Mutating a nanobody against a RepB family replication initiator

Target, a RepB family plasmid replication initiator protein from Gammaproteobacteria, possibly a single domain: MFNEHLPPLLYQLKQFIKYNLEHVKSFKNKYSMRVYEWLLKELTQRKTNKANVKISIDDFKFMLMLENNYHEYKLLNHWVLKPIAKDLNTYSNMNISIEKYGRPADSLVFQCELENQ

Starting nanobody: QVQLVESGGGLVQPRGSLRLSCAASGFTSSIKIMSWYRQAPGKEREMVSTILIELNSTNYSDSVKGRFTISRDNAKNTVYLHMNSLKPEDTAVYYCNAASDLISPWGQGTQVTVSS

Co-folded model of the target and the binder:
């Protein structure tokens, strides 16, 4: 209902993910689905199964509606990044690792690879 | 723009097989996702199968898993739907869709009829 005006690519991607619910319904962290969707969109737009996807920490938090939370990287990593990586690596066809970038950290690099299925 | 032409539909007996083709033409490099949908009389159009172009990741609706296979040829301009173990419930007009960032055109449809 609320997503009736999605861009065509995102709509079809959500339909694709809908029929993977047996895998992704096991996600433990509430942000994991949104990050999975985002990375799958990035891989799809780049037409590749493997990529390093860089995002500023501010943009990452905006995507997850976390603008006012986890102001220290340690807290973001502990409560958000690590649980997301565990979820995706355990329950999905996507393998990821997340590295901070910058000093002090201002961006993240998601090294991701979609498994052949 | 992108144009899609479905073909391969027809009348088939239960438990039979059929292969649908969707040939894409025009600005095909923009295509990121190709999908098969179907619409039976009096029902809404529903997703059947999807392939992420170049990634070759595929998915299927629950009603067709294990019976249908989506594939793409090396030319990257044609996708197929290989339908096996066909049932009367599979009777529908099958539509191809190609999604880019901004548009997702549809083909004209091809009729599949599984007789009882």
């Amino acid at each position: 209902m609320f997503n009736e005006h999605l861009p065509p690519l995102l709509y079809q991607l959500k339909q694709f993910i809908k029929y993977n619910l047996e895998h992704v319904k096991s996600f433990k962290n509430k942000y994991s689905m949104r990050v999975y969707e985002w990375l799958l969109k990035e891989l799809t737009q780049r037409k590749t199964n493997k990529a390093n996807v860089k995002i500023s920490i501010d943009d990452f938090k905006f995507m997850l509606m976390l603008e006012n939370n986890y102001h220290e990287y340690k807290l973001l990593n502990h409560w958000v990044l690590k649980p997301i990586a565990k979820d995706l690596n355990t329950y999905s066809n996507m393998n990821i690792s997340i590295e901070k970038y910058g000093r002090p950290a201002d961006s993240l690099v998601f090294q991701c690879e979609l498994e052949n299925q | 723009q992108v144009q899609l032409v479905e073909s391969g539909g027809g009348l088939v007996q239960p438990r039979g097989s059929l292969r649908l083709s969707c040939a894409a033409s025009g600005f095909t490099s923009s295509i990121k996702i190709m999908s098969w949908y179907r619409q039976a009389p009096g029902k809404e159009r529903e997703m059947v199968s999807t392939i992420l172009i170049e990634l070759n990741s595929t998915n299927y609706s629950d009603s067709v898993k294990g019976r249908f296979t989506i594939s793409r040829d090396n030319a990257k301009n044609t996708v197929y739907l290989h339908m096996n173990s066909l049932k009367p419930e599979d009777t529908a007009v099958y539509y191809c869709n190609a999604a880019s960032d901004l548009i997702s055109p549809w083909g004209q449809g091809t009729q599949v009829t599984v007789s009882s």

The site combined a helical surface, including target L9, Q12, L13, F16, Y19, L40, T44 and Q45, with a loop carrying K47, T48 and N49 and a strand carrying L114. Numbering is sequential along each chain and follows no antibody scheme. All structures and binding effects here, however plausible, were computed and never measured. A script chose the mutations, all in the binder, and each variant was built on the running best and compared with it.

1. When S29F+S35A was applied, predicted contact with the target weakened sharply. In CDR1, the backbone of S29 had hydrogen-bonded to target K47, while S35 had only grazed target Q12. The mutations added an aromatic ring and removed a hydroxyl, but the variant had no reliable placement from which to judge either. The starting design remained the running best.

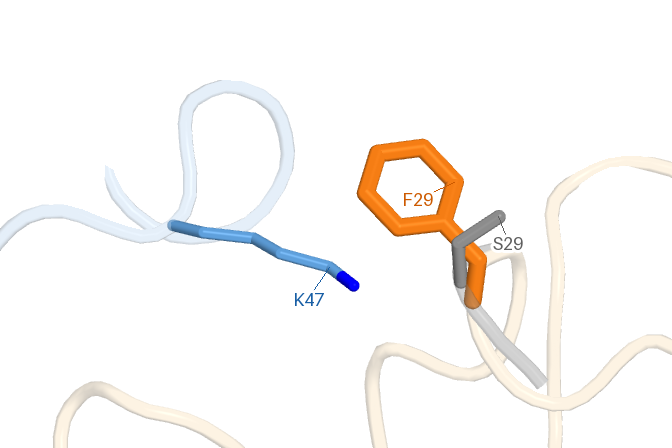
S29F beside target K47, with the old side chain in gray, the new one in orange and the target in blue. Only one of the repeated predictions is pictured each time, with dashes for its possible hydrogen bonds; the discussion ignores those that don't recur across predictions.

2. The predicted verdict on T58V+N59H was a large setback. In CDR2, T58 had just brushed target F16, whereas N59 had lain against target F16 and Y19 and hydrogen-bonded to their backbones. A histidine ring may have been unable to reproduce that amide geometry, but no trustworthy complex emerged, and T58V could also have been responsible.

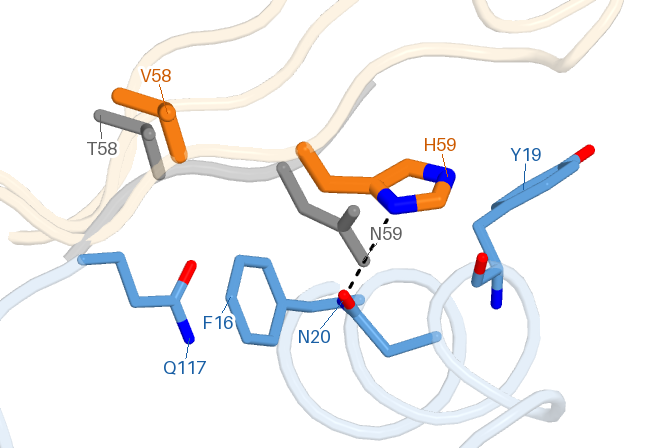
N59H and T58V with target F16, Y19, N20 and Q117.

3. With the running best as the baseline, K32L+E54D raised predicted affinity. In CDR1, L32 gave up the lysine's hydrogen bond to the target Q45 backbone but rested against target L9, Q45 and K47. In CDR2, D54 met target K47 as the glutamate had. Binder S30 gained a hydrogen bond to that lysine, while S29 and I31 lost theirs. Removing a positive charge near K47 plausibly helped, though neither mutation was tested alone. Both were carried forward.

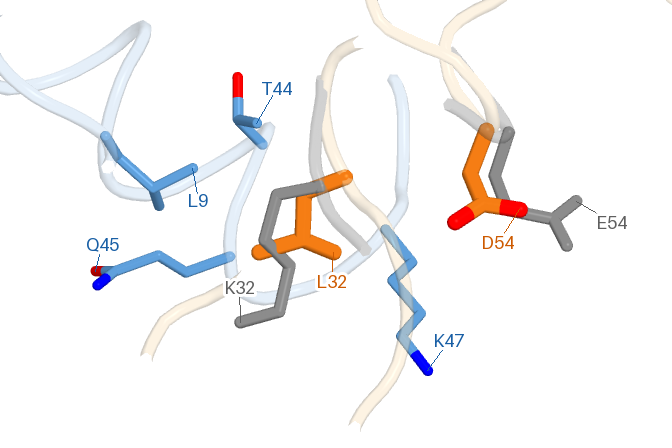
K32L and E54D with target L9, T44, Q45 and K47.

4. Once L52F was introduced, binding was expected to weaken greatly. L52, in CDR2, had sat against target F16 and L40. Phenylalanine preserved the hydrophobic character that such neighbours usually favor, although it is larger and stiffer. The variant could not be placed with confidence, so the contacts offered no explanation.

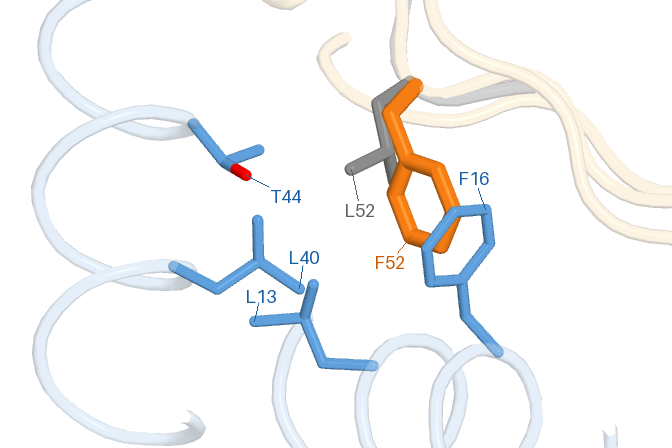
L52F, laid onto the earlier design's pose, with target L13, F16, L40 and T44.

5. In summary, I33M+L102Y was a predicted setback. I33, in CDR1, had nestled among target L9, Q12, L13 and T44, and methionine kept all of these except T44. The hydrogen bonds from binder S35 and N97 to target Q12 disappeared, as did the packing of binder Y37 against it. Position 102, in CDR3, only skimmed target P8 as either residue, so the larger ring added little.

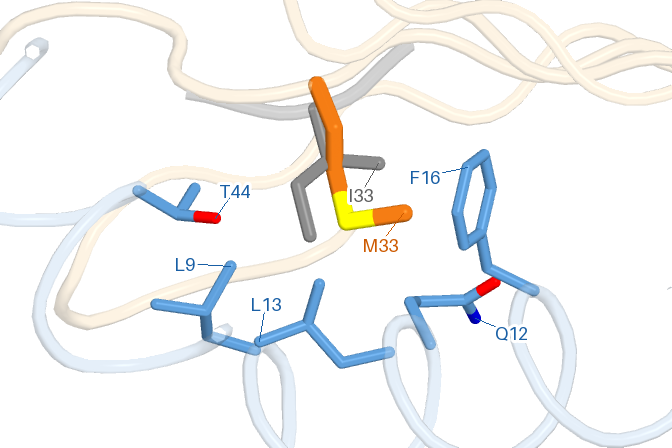
I33M with target L9, Q12, L13, F16 and T44.

6. Relative to the running best, S30R+I33K lowered predicted affinity by a wide margin, leaving no dependable pose. Both mutations put positive charge into CDR1. Arginine replaced the serine that had hydrogen-bonded to target K47, and lysine replaced an isoleucine lying against target L9 and L13. Charge repulsion and the cost of burying a charge were both reasonable suspects.

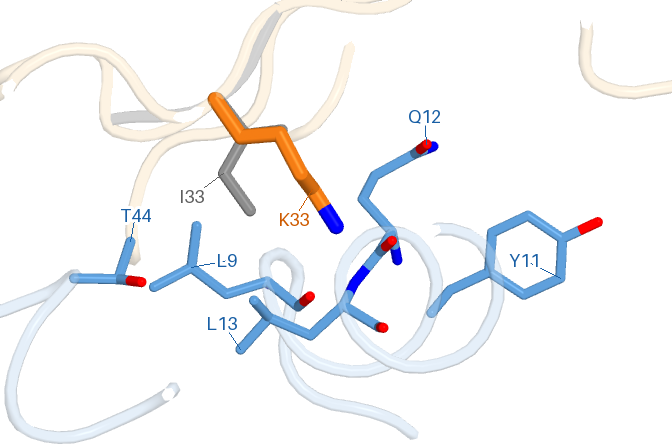
I33K, laid onto the earlier design's pose, with target L9, Y11, Q12, L13 and T44.

7. When I33M was applied alone, modelled contact with the target weakened. Methionine again missed target T44. Binder S35 lost its hydrogen bond to target Q12, Y37 its packing there, and L52 its contact with target L40. The mutation was therefore unfavorable without L102Y. Hydrophobicity alone seemed insufficient, and isoleucine's compact, branched shape probably helped seat the neighbouring residues.

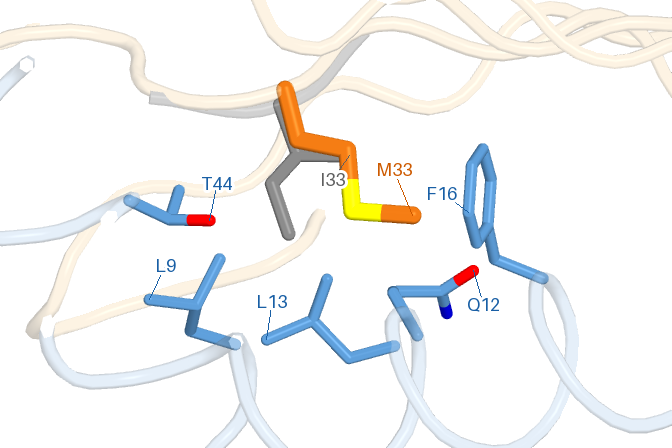
I33M with target L9, Q12, L13, F16 and T44.

8. For L52F+L102Y, the computed result was a setback. F52 reached target L13 and T44 as well as F16 and L40, while Y102 remained at the fringe of target P8. Contacts around target Q12 were reshuffled: binder A99 and S104 gained them, and I33, S35 and Y37 lost them. The ring could evidently fit, but its wider reach did not yield a better design in this setting.

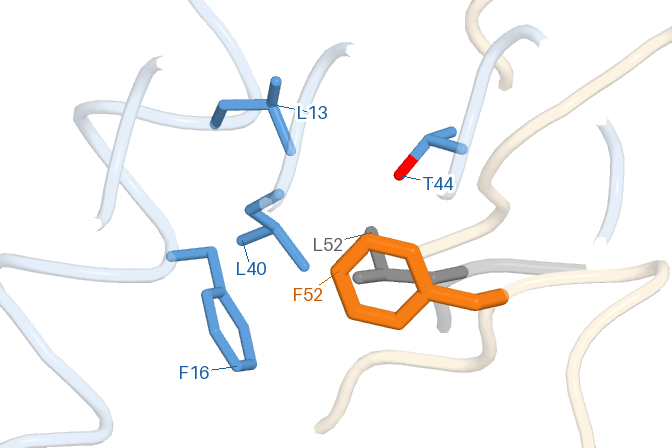
L52F with target L13, F16, L40 and T44.

9. Against the running best, L32I+L55M reduced predicted affinity severely. L32 had lain against target L9, Q45 and K47, and L55, in CDR2, had been enclosed by target L43, T44, K47, T48, N49 and L114. Both replacements looked conservative, yet one moved a branch point and the other removed one. Shape may have mattered, but without a credible complex the cause stayed open.

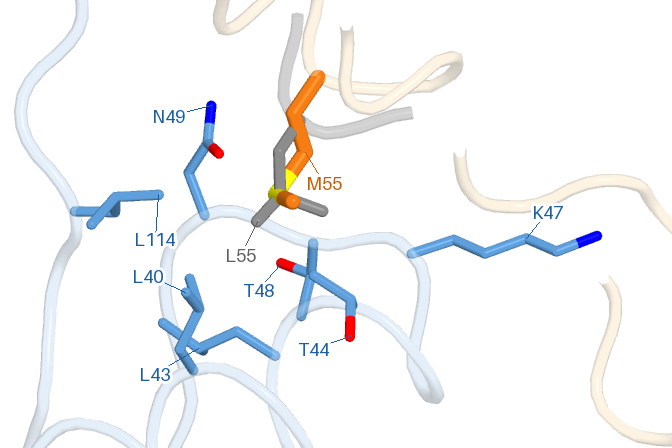
L55M with target L40, L43, T44, K47, T48, N49 and L114.

10. With L55P+S57N in place, binding was predicted to weaken. Proline retained target T48, N49 and L114 but lost L43, T44 and K47. Nearby in CDR2, N57 made fuller contact than serine with target F16 and L114, reached Q117 and hydrogen-bonded to the E115 backbone. Binder D54 also formed a salt bridge with target K47. These gains apparently could not offset a less completely filled pocket at binder position 55.

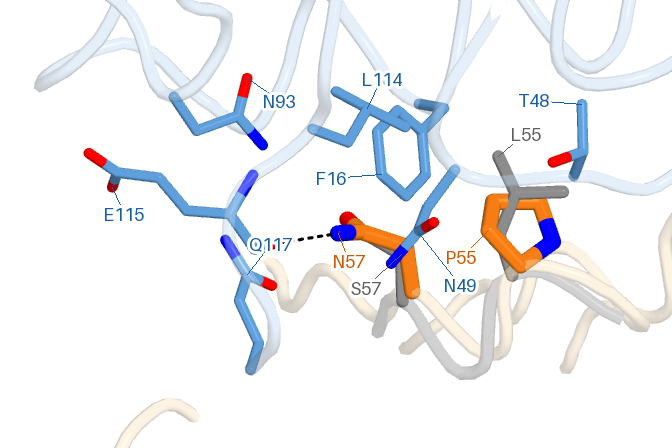
L55P and S57N with target F16, T48, N49, N93, L114, E115 and Q117.

11. The prediction for I33T+L55P amounted to a major setback, with no convincing binding arrangement. Threonine kept isoleucine's branching but put a smaller, polar side chain beside target L9 and L13. Proline shortened the residue that had reached target L43 and T44. Trimming both hydrophobic anchors together probably cost too much packing, though their shares could not be separated.

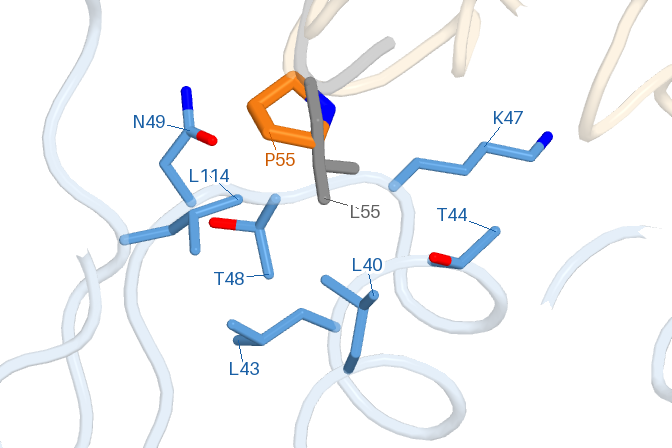
L55P, laid onto the earlier design's pose, with target L40, L43, T44, K47, T48, N49 and L114.

12. Taking the running best as the baseline, S29F+S57L increased predicted affinity. Position 29 had no lasting target contact before or after. L57, however, settled against target F16 and L114, which serine had only grazed. Binder L52 picked up target L13 and A99 picked up L9, while I33 lost T44. Covering hydrophobic surface with leucine was the likelier source of the gain, although it was not isolated. Both mutations were kept.

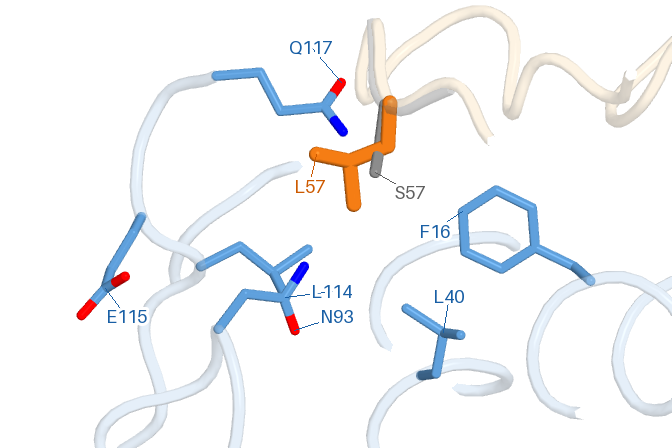
S57L with target F16, L40, N93, L114, E115 and Q117.

13. When L52F+N59G was applied, predicted contact with the target strengthened. F52 added target T44 to the leucine's contacts with L13, F16 and L40. G59 surrendered the asparagine's hydrogen bonds to the target F16 and Y19 backbones and made only glancing contact. Binder L32 and I33 also gained target T44, and Y37 gained Q15. Since L52F had fared poorly in variants 4 and 8, glycine, or the mutations adopted since, may have let the ring settle better. The pair joined the running best.

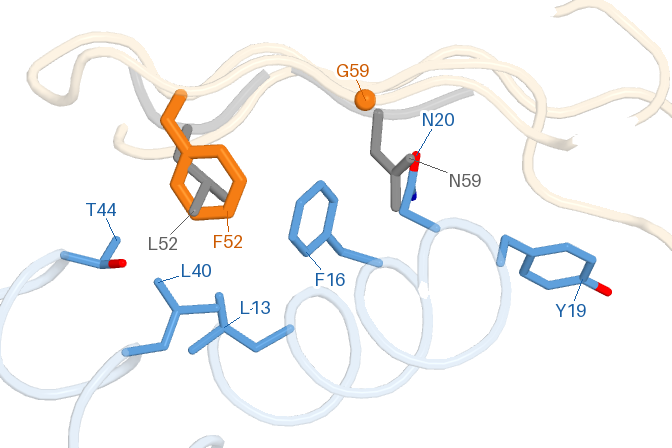
L52F and N59G with target L13, F16, Y19, N20, L40 and T44.

14. Overall, L32W+T58N was a predicted setback. W32 kept target L9, T44 and K47 and added Q45, and N58 made a backbone hydrogen bond to target Q117. Elsewhere, binder I33 lost target T44, Y37 lost Q15 and L55 lost L114. The bulky indole may have nudged the binder out of its close fit, though T58N could have contributed.

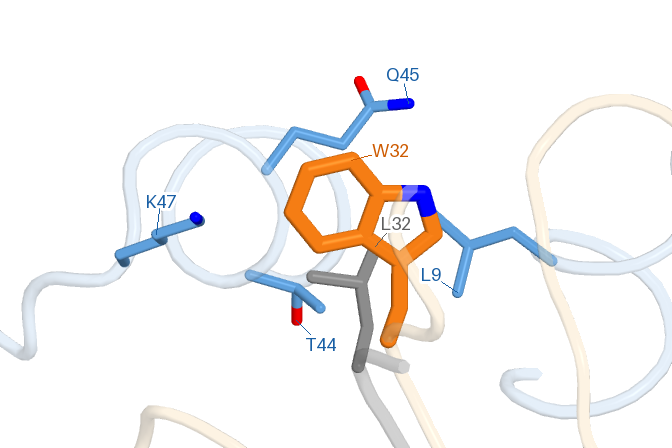
L32W with target L9, T44, Q45 and K47.

15. Compared with the running best, D101G lowered predicted affinity. The CDR3 aspartate had hydrogen-bonded to target Q45, whereas glycine made no persistent contact, and binder Y37 also lost its packing against target Q12. This single mutation suggested that the carboxylate was a useful partner for the glutamine amide, although a more flexible loop might also have hurt.

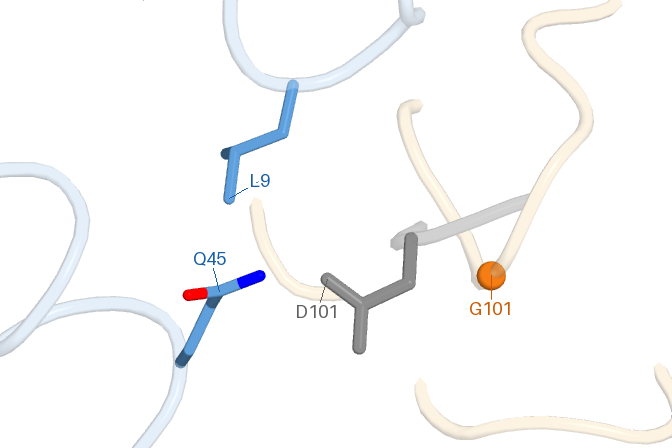
D101G with target L9 and Q45.

16. After D54Y was introduced, binding was expected to strengthen. Both residues rested against target K47, and no other contact changed, so the contacts did not directly explain the gain. An aromatic face can cover a lysine's hydrocarbon stem and attract its charged tip, which may have served better than a short acid. Y54 was carried forward.

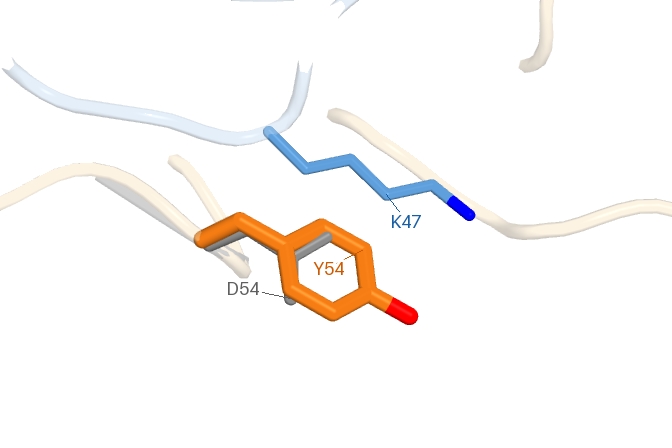
D54Y beside target K47.

17. The computed verdict on Y54F+G59R was a setback, and the binder adopted a different pose. F54 left target K47 for W38 and K41. R59, replacing a glycine that had skimmed target F16 and N20, formed salt bridges with target D58 and D59 and lay against target F62. The arginine may have fitted the original site poorly or favored this acidic patch, and the shift obscured any effect of losing the tyrosine hydroxyl.

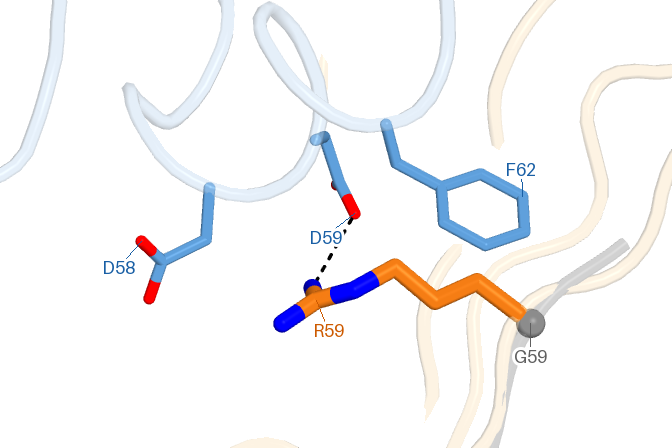
G59R with target D58, D59 and F62, the old binder laid onto the new pose.

18. With the running best as the baseline, S30Q+L55Y cut predicted affinity sharply. Q30 lost the serine's hydrogen bond to target K47. Y55 hydrogen-bonded to target T44 and kept T48, N49 and L114, but lost L43 and K47, and binder N56 lost its backbone hydrogen bond to target N49. The ring was probably too large to sit as leucine had, although the loss at position 30 may have added to the damage.

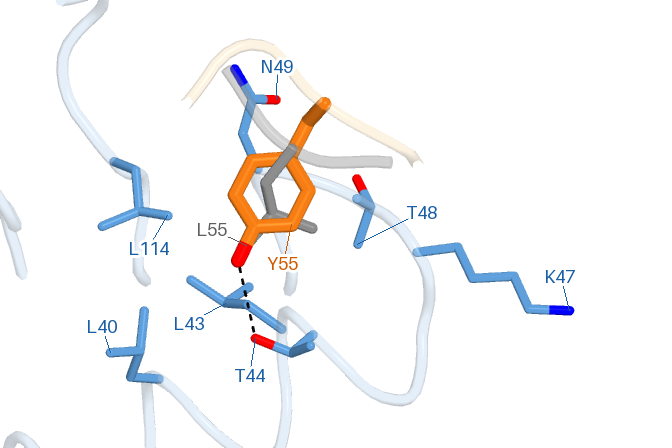
L55Y with target L40, L43, T44, K47, T48, N49 and L114.

The best design overall was variant 16, which differed from the start by S29F+K32L+L52F+E54Y+S57L+N59G. It had a confidently modelled interface and was predicted to bind far better than the starting nanobody.

Final nanobody: QVQLVESGGGLVQPRGSLRLSCAASGFTFSILIMSWYRQAPGKEREMVSTIFIYLNLTGYSDSVKGRFTISRDNAKNTVYLHMNSLKPEDTAVYYCNAASDLISPWGQGTQVTVSS

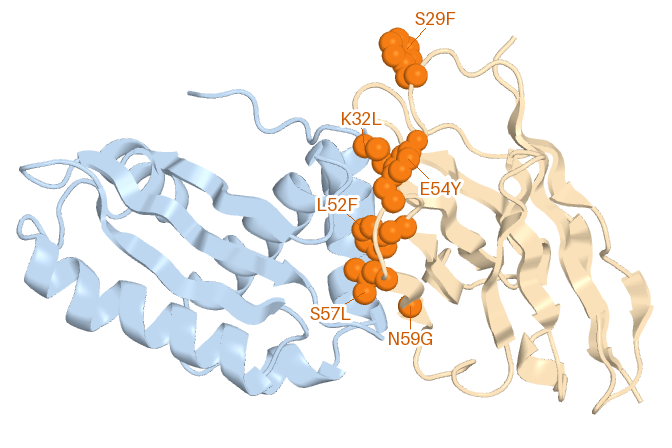
The whole final complex, with the target in pale blue, the binder in pale orange and the side chains that differ from the start as orange spheres.

For this target, the predictions favored closely fitted hydrophobic side chains in CDR1 and CDR2. These were binder L32 and I33 against target L9 and T44, L55 between target L43 and the K47 loop, and L57 over target F16. Binder F52 covered target L13, F16 and L40, but was favored only in a design that also carried L57 and G59. Beside target K47, tyrosine was preferred to aspartate at binder position 54. Polar partners completed the interface: binder S30 for target K47, Y37 and N97 for Q12, and D101 for Q45.

The predictions argued against methionine at binder position 33 and against removing the side chain of D101. With less certainty, because the mutations came in pairs, they also disfavored replacing L55, reshaping L32, adding positive charge to CDR1 and placing large side chains at position 59. Extra contacts at a mutated residue were a poor guide when the established packing around it was lost.